# Side-chain replacements in a nanobody against a recombinase

Target, a recombinase: MKISAADTAFSKCIREANGYTCEMCGKDGRMECSHVYSRRHRTIRWCKDNAKSLCNGCHRKWHESPVAAFKWFEGKYGSGRVELLIEQMNNRNKVSKLEEKDIAKHYREQLRILEGKRADGETGYIDFLSWQ

Starting nanobody, numbered sequentially rather than by an antibody scheme: DVQLVESGGGLVQAGGSLRLSCAASGFTYDYGVEYWGRQAPGKGREWVSGILITGGFTAYASSVKGRFTISRDNAKNTLYLQMNNLKPEDTALYYCARLEGPPGTNPFRRYWGQGTQVTVSS

Modelled complex:
């Protein structure tokens, strides 16, 4: 699957918001943006609730252990939010290439805000606005 | 108040074993991550191993994989690190940490213990 400008900006927001800390093991450093439900589901592909900051090892292990991943996700977000995410995933509304450009612009702006707050000394998780 | 208290450190010969404990108290949430880190004299902190508080998922630094085992007793709210085949380079102050936040959000507050010294003689 091709990585778009929207994907790149979104991934940076997810990792920056989490302070480049692995959400599953606490390791700091190089992080990857891991999607709970596949990026093929375009109605949630850029939804912050569908993504996590994980180190490479936890990202690989997450895909190998889907039961543990789901238990963590449900515990973190609650079953009500999980149900809403699934409903949005099953919504077959098309996300156009024009909208993808707007999504990229949105997350680039969110990233500038996140980076500014880090430069000002904020630690821990810093929230940002999700497009979806 | 939130506390993490480590114990079980000591002096051990190379090839030996130790079991570290980290007792947690005052925490509100039953989800998040706990992990062990260590700091050798004059060096930065090194992440060693992490575990989901809900259990089942663990991760290890390559330098300790196969020798160390992280585990958690949820009834006692206590994190463990079983350290086998210890080497002089494992000598460090070992500390536990906990990342947690309210359900339905992504805030992570990081809490630290004071550490327990492990010294491995050659």
């Amino acid at each position: 699957m091709k990585i778009s400008a929207a994907d790149t900006a979104f991934s940076k927001c997810i990792r920056e918001a989490n302070g480049y800390t692995c959400e599953m093991c606490g390791k700091d450093g190089r992080m990857e943006c891991s999607h709970v439900y596949s990026r093929r589901h375009r109605t949630i592909r850029w939804c912050k609730d569908n993504a996590k900051s994980l180190c490479n090892g936890c990202h690989r292990k997450w895909h190998e252990s889907p039961v543990a991943a789901f238990k963590w996700f449900e515990g973190k977000y609650g079953s009500g939010r999980v149900e809403l995410l699934i409903e949005q995933m099953n919504n077959r509304n098309k996300v156009s290439k024009l909208e993808e450009k707007d999504i990229a612009k949105h997350y680039r702006e969110q990233l500038r805000i996140l980076e500014g707050k880090r430069a000002d000394g904020e630690t821990g998780y810093i929230d940002f606005l999700s497009w979806q | 108040d939130v506390q993490l208290v480590e114990s079980g450190g000591g002096l051990v010969q190379a090839g030996g074993s130790l079991r570290l404990s980290c007792a947690a108290s005052g925490f509100t949430y039953d989800y998040g991550v706990e992990y062990w880190g260590r700091q050798a004299p004059g060096k930065g902190r090194e992440w060693v191993s992490g575990i989901l508080i809900t259990g089942g998922f663990t991760a290890y630094a390559s330098s300790v994989k196969g020798r160390f085992t992280i585990s958690r007793d949820n009834a006692k709210n206590t994190l463990y690190l079983q350290m086998n085949n210890l080497k002089p380079e494992d000598t460090a102050l070992y500390y536990c940490a906990r990342l947690e936040g309210p359900p339905g959000t992504n805030p992570f507050r990081r809490y630290w213990g004071q550490g327990t010294q492990v010294t491995v003689s050659s």

All structures and binding effects here were predicted, and none were measured.

## 1. G50→L

My read on G50→L was a probable large loss in affinity. The CDR2 glycine only grazed target C25, and with leucine there the nanobody could not be placed reliably. I suspect there was too little room for a branched side chain. The starting design remained the baseline.

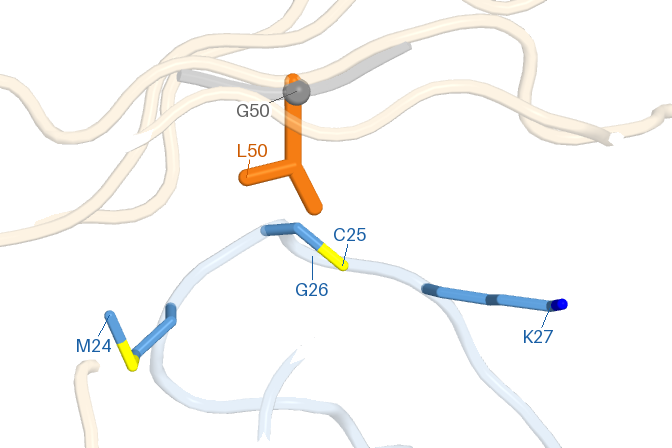
G50→L laid onto the earlier pose, with the old residue in gray, the new one in orange, and target M24, C25, G26 and K27 in blue. In every panel, a dashed line is a polar contact in that particular model; the text counts only contacts that most of the models share.

## 2. G101→S

Following G101→S, the nanobody was predicted to bind more strongly. This CDR3 glycine had no consistent partner, whereas serine hydrogen-bonded to target K76. Binder T105 also gained a backbone hydrogen bond to that lysine, so the small hydroxyl may have helped settle the loop. This design became the baseline.

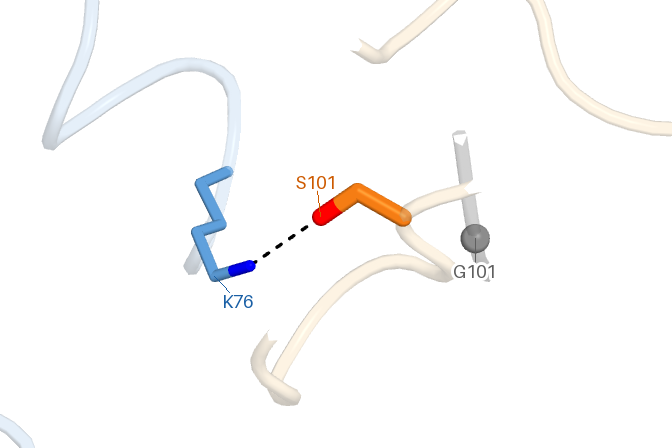
G101→S beside target K76.

## 3. F108→H

Placed in the baseline, F108→H shifted predicted binding unfavorably. Both rings at this CDR3 position rested against target Y125, so the contacts alone did not explain the drop. Histidine is smaller and more polar, which may have made it a poorer partner for the tyrosine. Phenylalanine stayed.

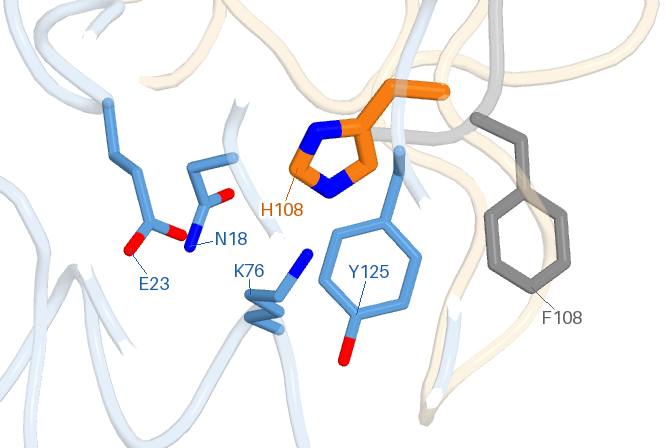
F108→H with target N18, E23, K76 and Y125.

## 4. F57→T

With F57→T applied, binding was expected to be greatly reduced. In CDR2, phenylalanine lay against target M24, K61, S65, A68 and A69, while the threonine design had no dependable binding geometry. A short polar side chain probably could not cover that broad patch, and the replacement was dropped.

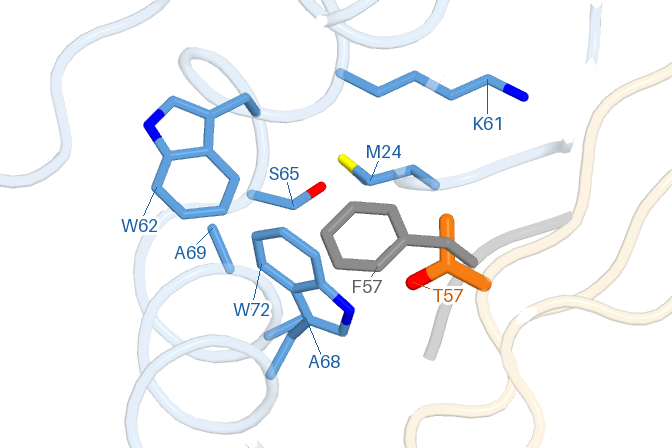
F57→T laid onto the earlier pose, among target M24, K61, S65, A68 and A69.

## 5. S101→Q

Modelled engagement of the target waned with S101→Q. Glutamine still touched target K76, but the hydrogen bonds to that lysine from binder position 101 and the T105 backbone both disappeared. Polarity alone seemed insufficient, perhaps because the longer side chain put its amide in an unhelpful place. Serine was kept.

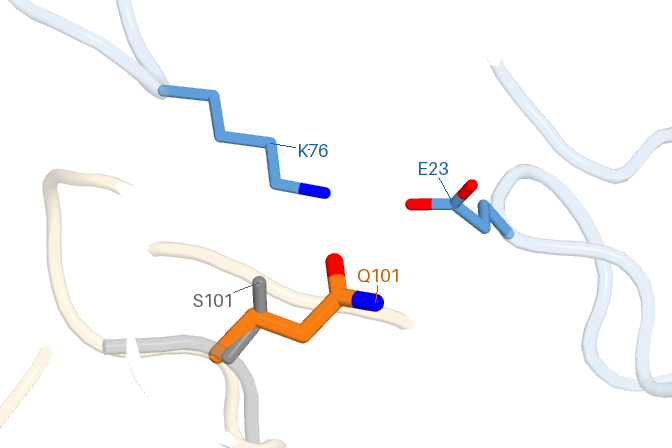
S101→Q near target E23 and K76.

## 6. R110→H

I read R110→H as a large predicted loss in affinity. The CDR3 arginine had formed a salt bridge with target D28 and a hydrogen bond to target T21. Histidine gave no convincing complex, plausibly because it is shorter and mostly uncharged at neutral pH. The baseline stood.

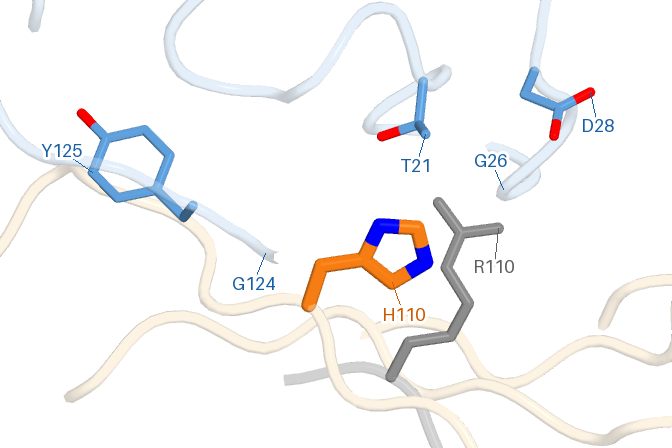
R110→H with target T21, G26 and D28.

## 7. N106→G

After N106→G, the nanobody was predicted to bind more weakly. Asparagine in CDR3 had leaned on target Y125, which glycine hardly reached, and binder T105 lost its backbone hydrogen bond to target K76. Removing the side chain may have both cost packing and loosened the loop. Asparagine stayed.

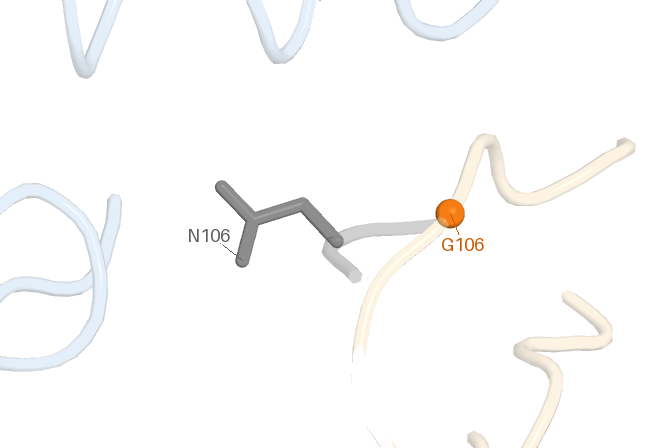
N106→G with the old binder laid onto the new pose and no target residue near enough to draw.

## 8. N106→D

Introduced into the baseline, N106→D left computed binding about where it was. Aspartate kept the contact with target Y125, formed a salt bridge with target K52, and both packed against and hydrogen-bonded to target Y77. However, it also sat near the negatively charged target D49, and the backbone bond from binder T105 to target K76 was lost. The gains and costs may have cancelled, and the replacement was not carried forward.

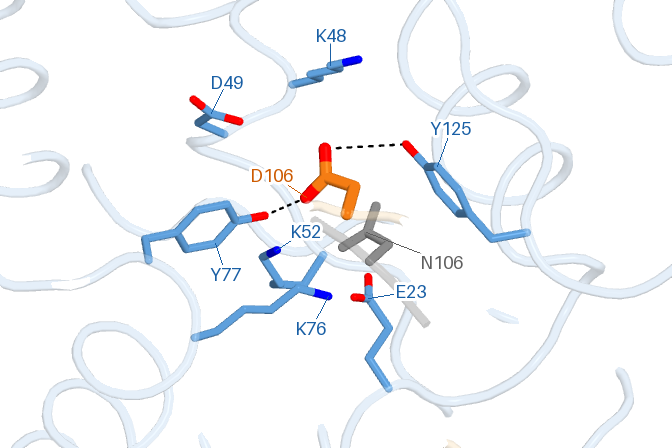
N106→D among target D49, K52, K76, Y77 and Y125.

## 9. L52→D

With L52→D in place, predicted binding was sharply reduced. The CDR2 leucine had nestled against target M24 and W72, and the aspartate design could not be positioned with confidence. Burying a carboxylate against those hydrophobic side chains would likely strip away its water without supplying a countercharge. Leucine was retained.

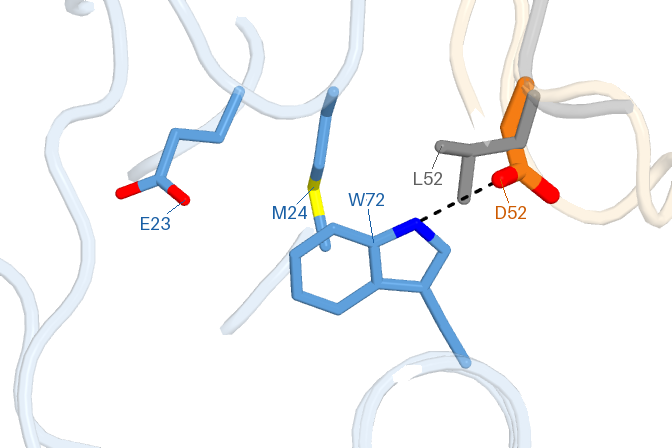
L52→D beside target E23, M24 and W72.

## 10. R110→P

Engagement by the R110→P design fell steeply in the prediction. No reliable complex emerged, and proline has no means of reproducing arginine's bonds to target T21 and D28. It may also have strained the backbone, but loss of reach and charge would account for both this result and the histidine one. Arginine stayed.

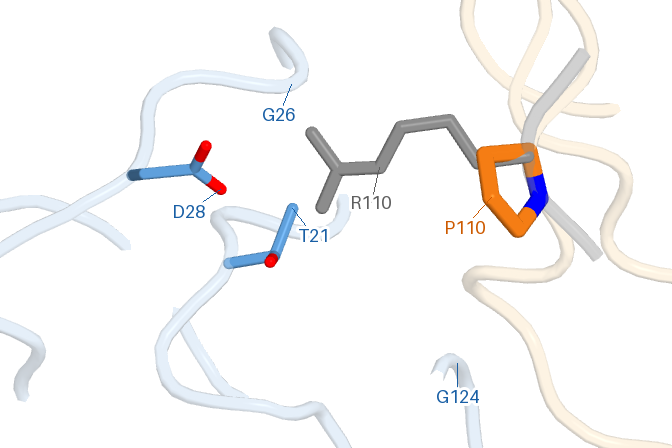
R110→P laid onto the earlier pose, near target T21, G26, D28 and G124.

## 11. P107→S

My reading of P107→S was a predicted gain in affinity. The CDR3 proline only brushed target K76 and Y125, and serine only brushed the latter. The new interaction appeared next door, where binder F108 gained a backbone-to-backbone hydrogen bond with target Y125. Releasing proline's constraint may have let the loop adjust to make it. This became the baseline, carrying G101→S/P107→S.

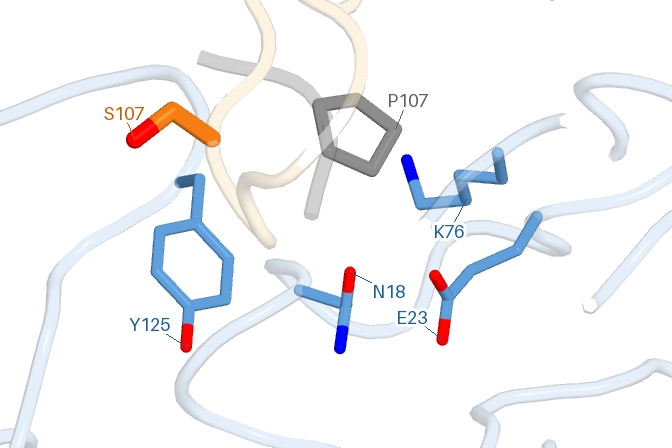
P107→S with target N18, E23, K76 and Y125.

## 12. F108→W

Following F108→W, the nanobody was expected to bind more tightly. Tryptophan preserved phenylalanine's packing against target N18, G124 and Y125, along with the backbone bond to Y125. It added contact with target T21 and a hydrogen bond to target N18. The indole offers a wider face and an NH donor, which probably suited this partly polar surface. The baseline now carried G101→S/P107→S/F108→W.

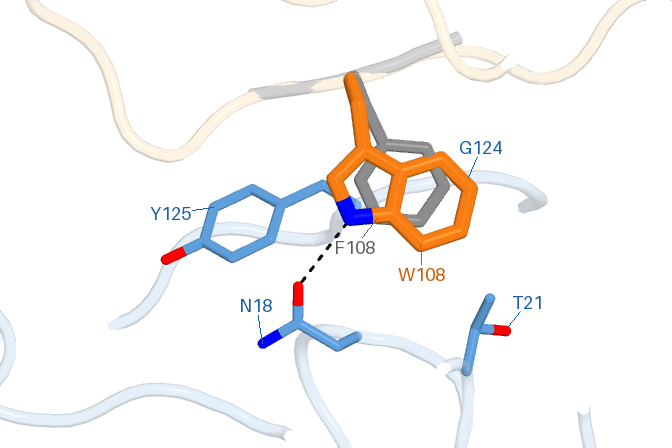
F108→W against target N18, T21, G124 and Y125.

## 13. W108→L

Placed in that baseline, W108→L shifted predicted binding very unfavorably. Leucine retained only packing against target N18, giving up both hydrogen bonds and the contacts with target T21, G124 and Y125. Hydrophobicity apparently could not stand in for a broad, flat ring. Tryptophan was kept.

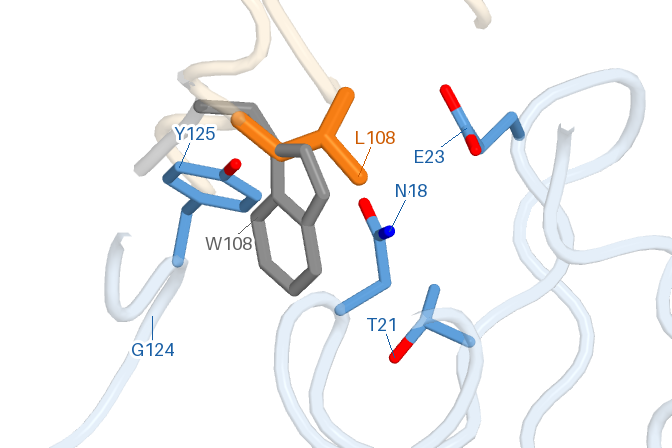
W108→L with target N18, T21, G124 and Y125.

## 14. S107→I

With S107→I applied, modelled binding was reduced. Both residues made only glancing contact with target K76 and Y125, so the contacts offered no explanation. Isoleucine, like proline, restricts the backbone more than serine does, which could have mattered for loop shape. Serine remained.

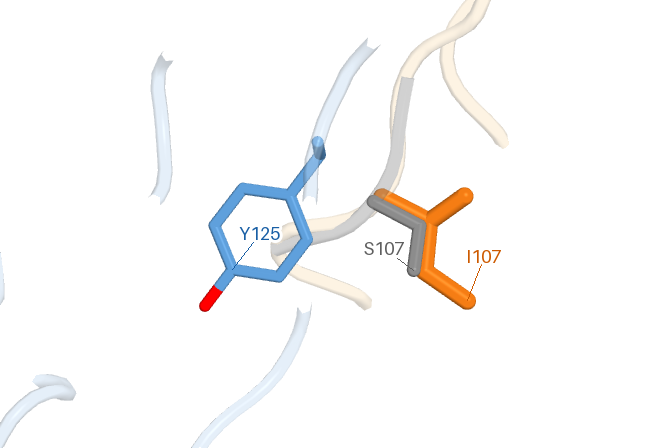
S107→I near target Y125.

## 15. F57→D

Predicted engagement dropped heavily with F57→D. Phenylalanine had spanned the target patch of M24, K61, S65, A68 and A69, whereas aspartate yielded no trustworthy placement. Any attraction to target K61 seemingly could not compensate for losing the nonpolar ring. The baseline was unchanged.

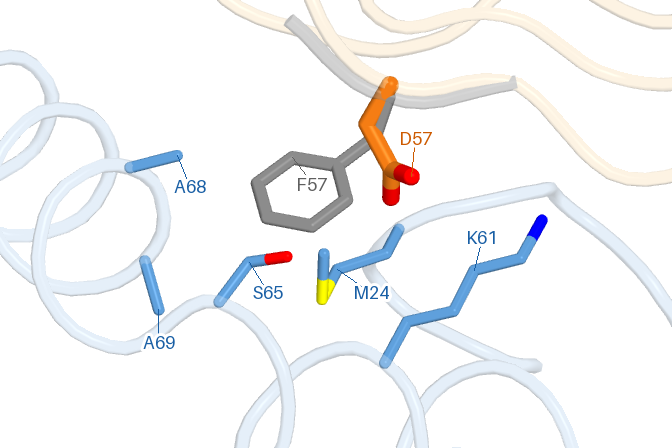
F57→D laid onto the earlier pose, with target M24, K61, S65, A68 and A69.

## 16. T58→Y

My read on T58→Y was no real difference in predicted affinity. This CDR2 position hydrogen-bonded to target K61 through its backbone both before and after, which probably explains why a much larger side chain mattered so little. Threonine stayed in the baseline.

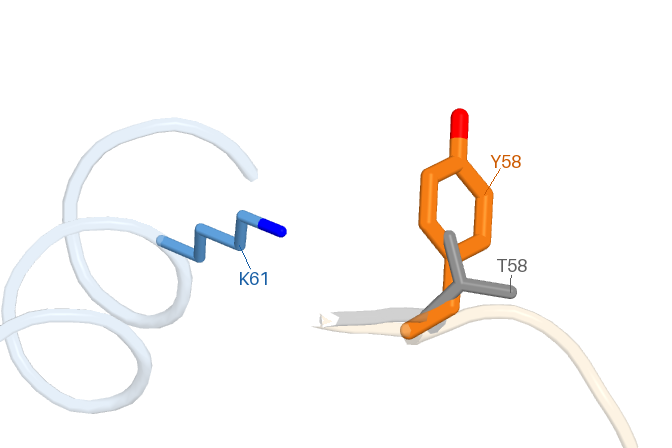
T58→Y beside target K61.

## 17. F57→Y

Following F57→Y, the nanobody was predicted to bind far more weakly. It shifted on the target, and tyrosine made no lasting contact in place of phenylalanine's packing around target M24, A68 and A69. The two side chains differ by just a hydroxyl, suggesting that the site lacked either room or a partner for that group. Phenylalanine was retained.

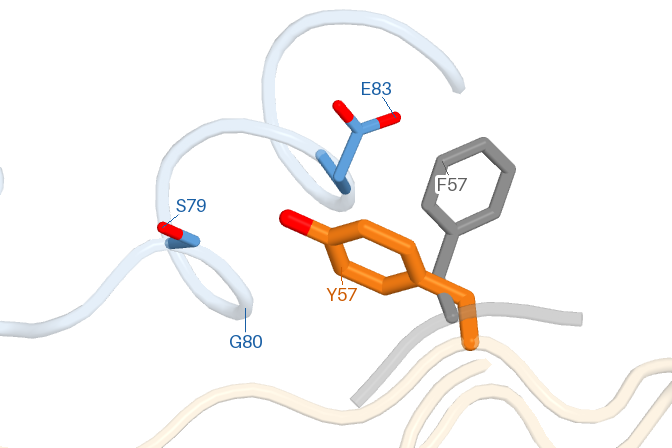
F57→Y with the old binder laid onto the new pose, near target S79, G80 and E83.

## 18. W108→Y

Computed engagement weakened with W108→Y. Tyrosine still lay against target G124 and Y125 and hydrogen-bonded to the backbone of target N18. It lost the packing against target N18 and T21 and the backbone bond to target Y125. Its single ring probably could not cover the site as the indole did, so tryptophan stayed.

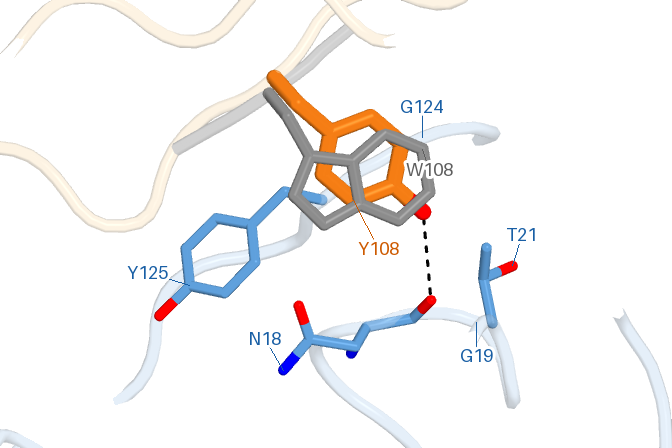
W108→Y among target N18, G19, T21, G124 and Y125.

## What the predictions favored

The best design overall was design 12, carrying G101→S/P107→S/F108→W. It was predicted to bind far better than the starting nanobody, and its interface was modelled with confidence.

Its sequence: DVQLVESGGGLVQAGGSLRLSCAASGFTYDYGVEYWGRQAPGKGREWVSGILITGGFTAYASSVKGRFTISRDNAKNTLYLQMNNLKPEDTALYYCARLESPPGTNSWRRYWGQGTQVTVSS

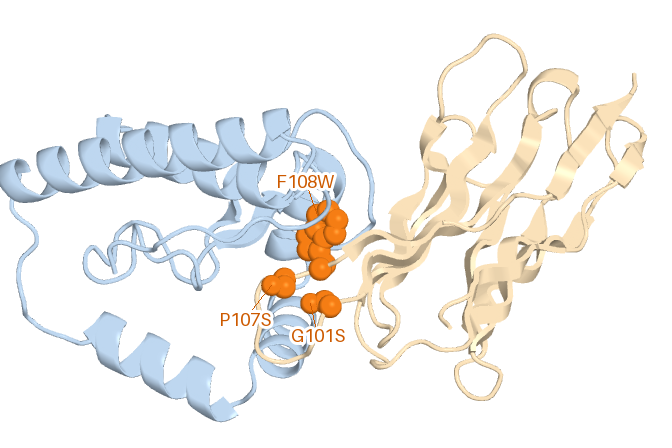
The whole final complex, with the target in pale blue, the binder in pale orange and the G101→S/P107→S/F108→W side chains as orange spheres.

In CDR2, the predictions favored nonpolar packing around target M24, with binder L52 reaching target W72 and binder F57 covering the patch around target A68. Glycine was preferred to leucine at binder position 50. Nearby, binder V33, Y35, W47 and A59 contacted the target's M24–K27 loop, and binder Y31 met target W72, G75 and K76, although none of these positions was varied.

In CDR3, they favored a broad aromatic donor, W108, between target N18 and Y125, and a long cation, R110, facing target T21 and D28. A small hydroxyl at binder position 101 engaged target K76 alongside the backbones of binder G104 and T105. Serine did best of the residues tried at position 107, while position 106 accepted asparagine or aspartate.

On the binder, the predictions argued against bulk at 50, negative charge at 52, and polar groups at 57, even tyrosine's hydroxyl. They also disfavored glycine or glutamine at 101, glycine at 106, proline or isoleucine at 107, smaller side chains at 108, and giving up arginine's reach and charge at 110.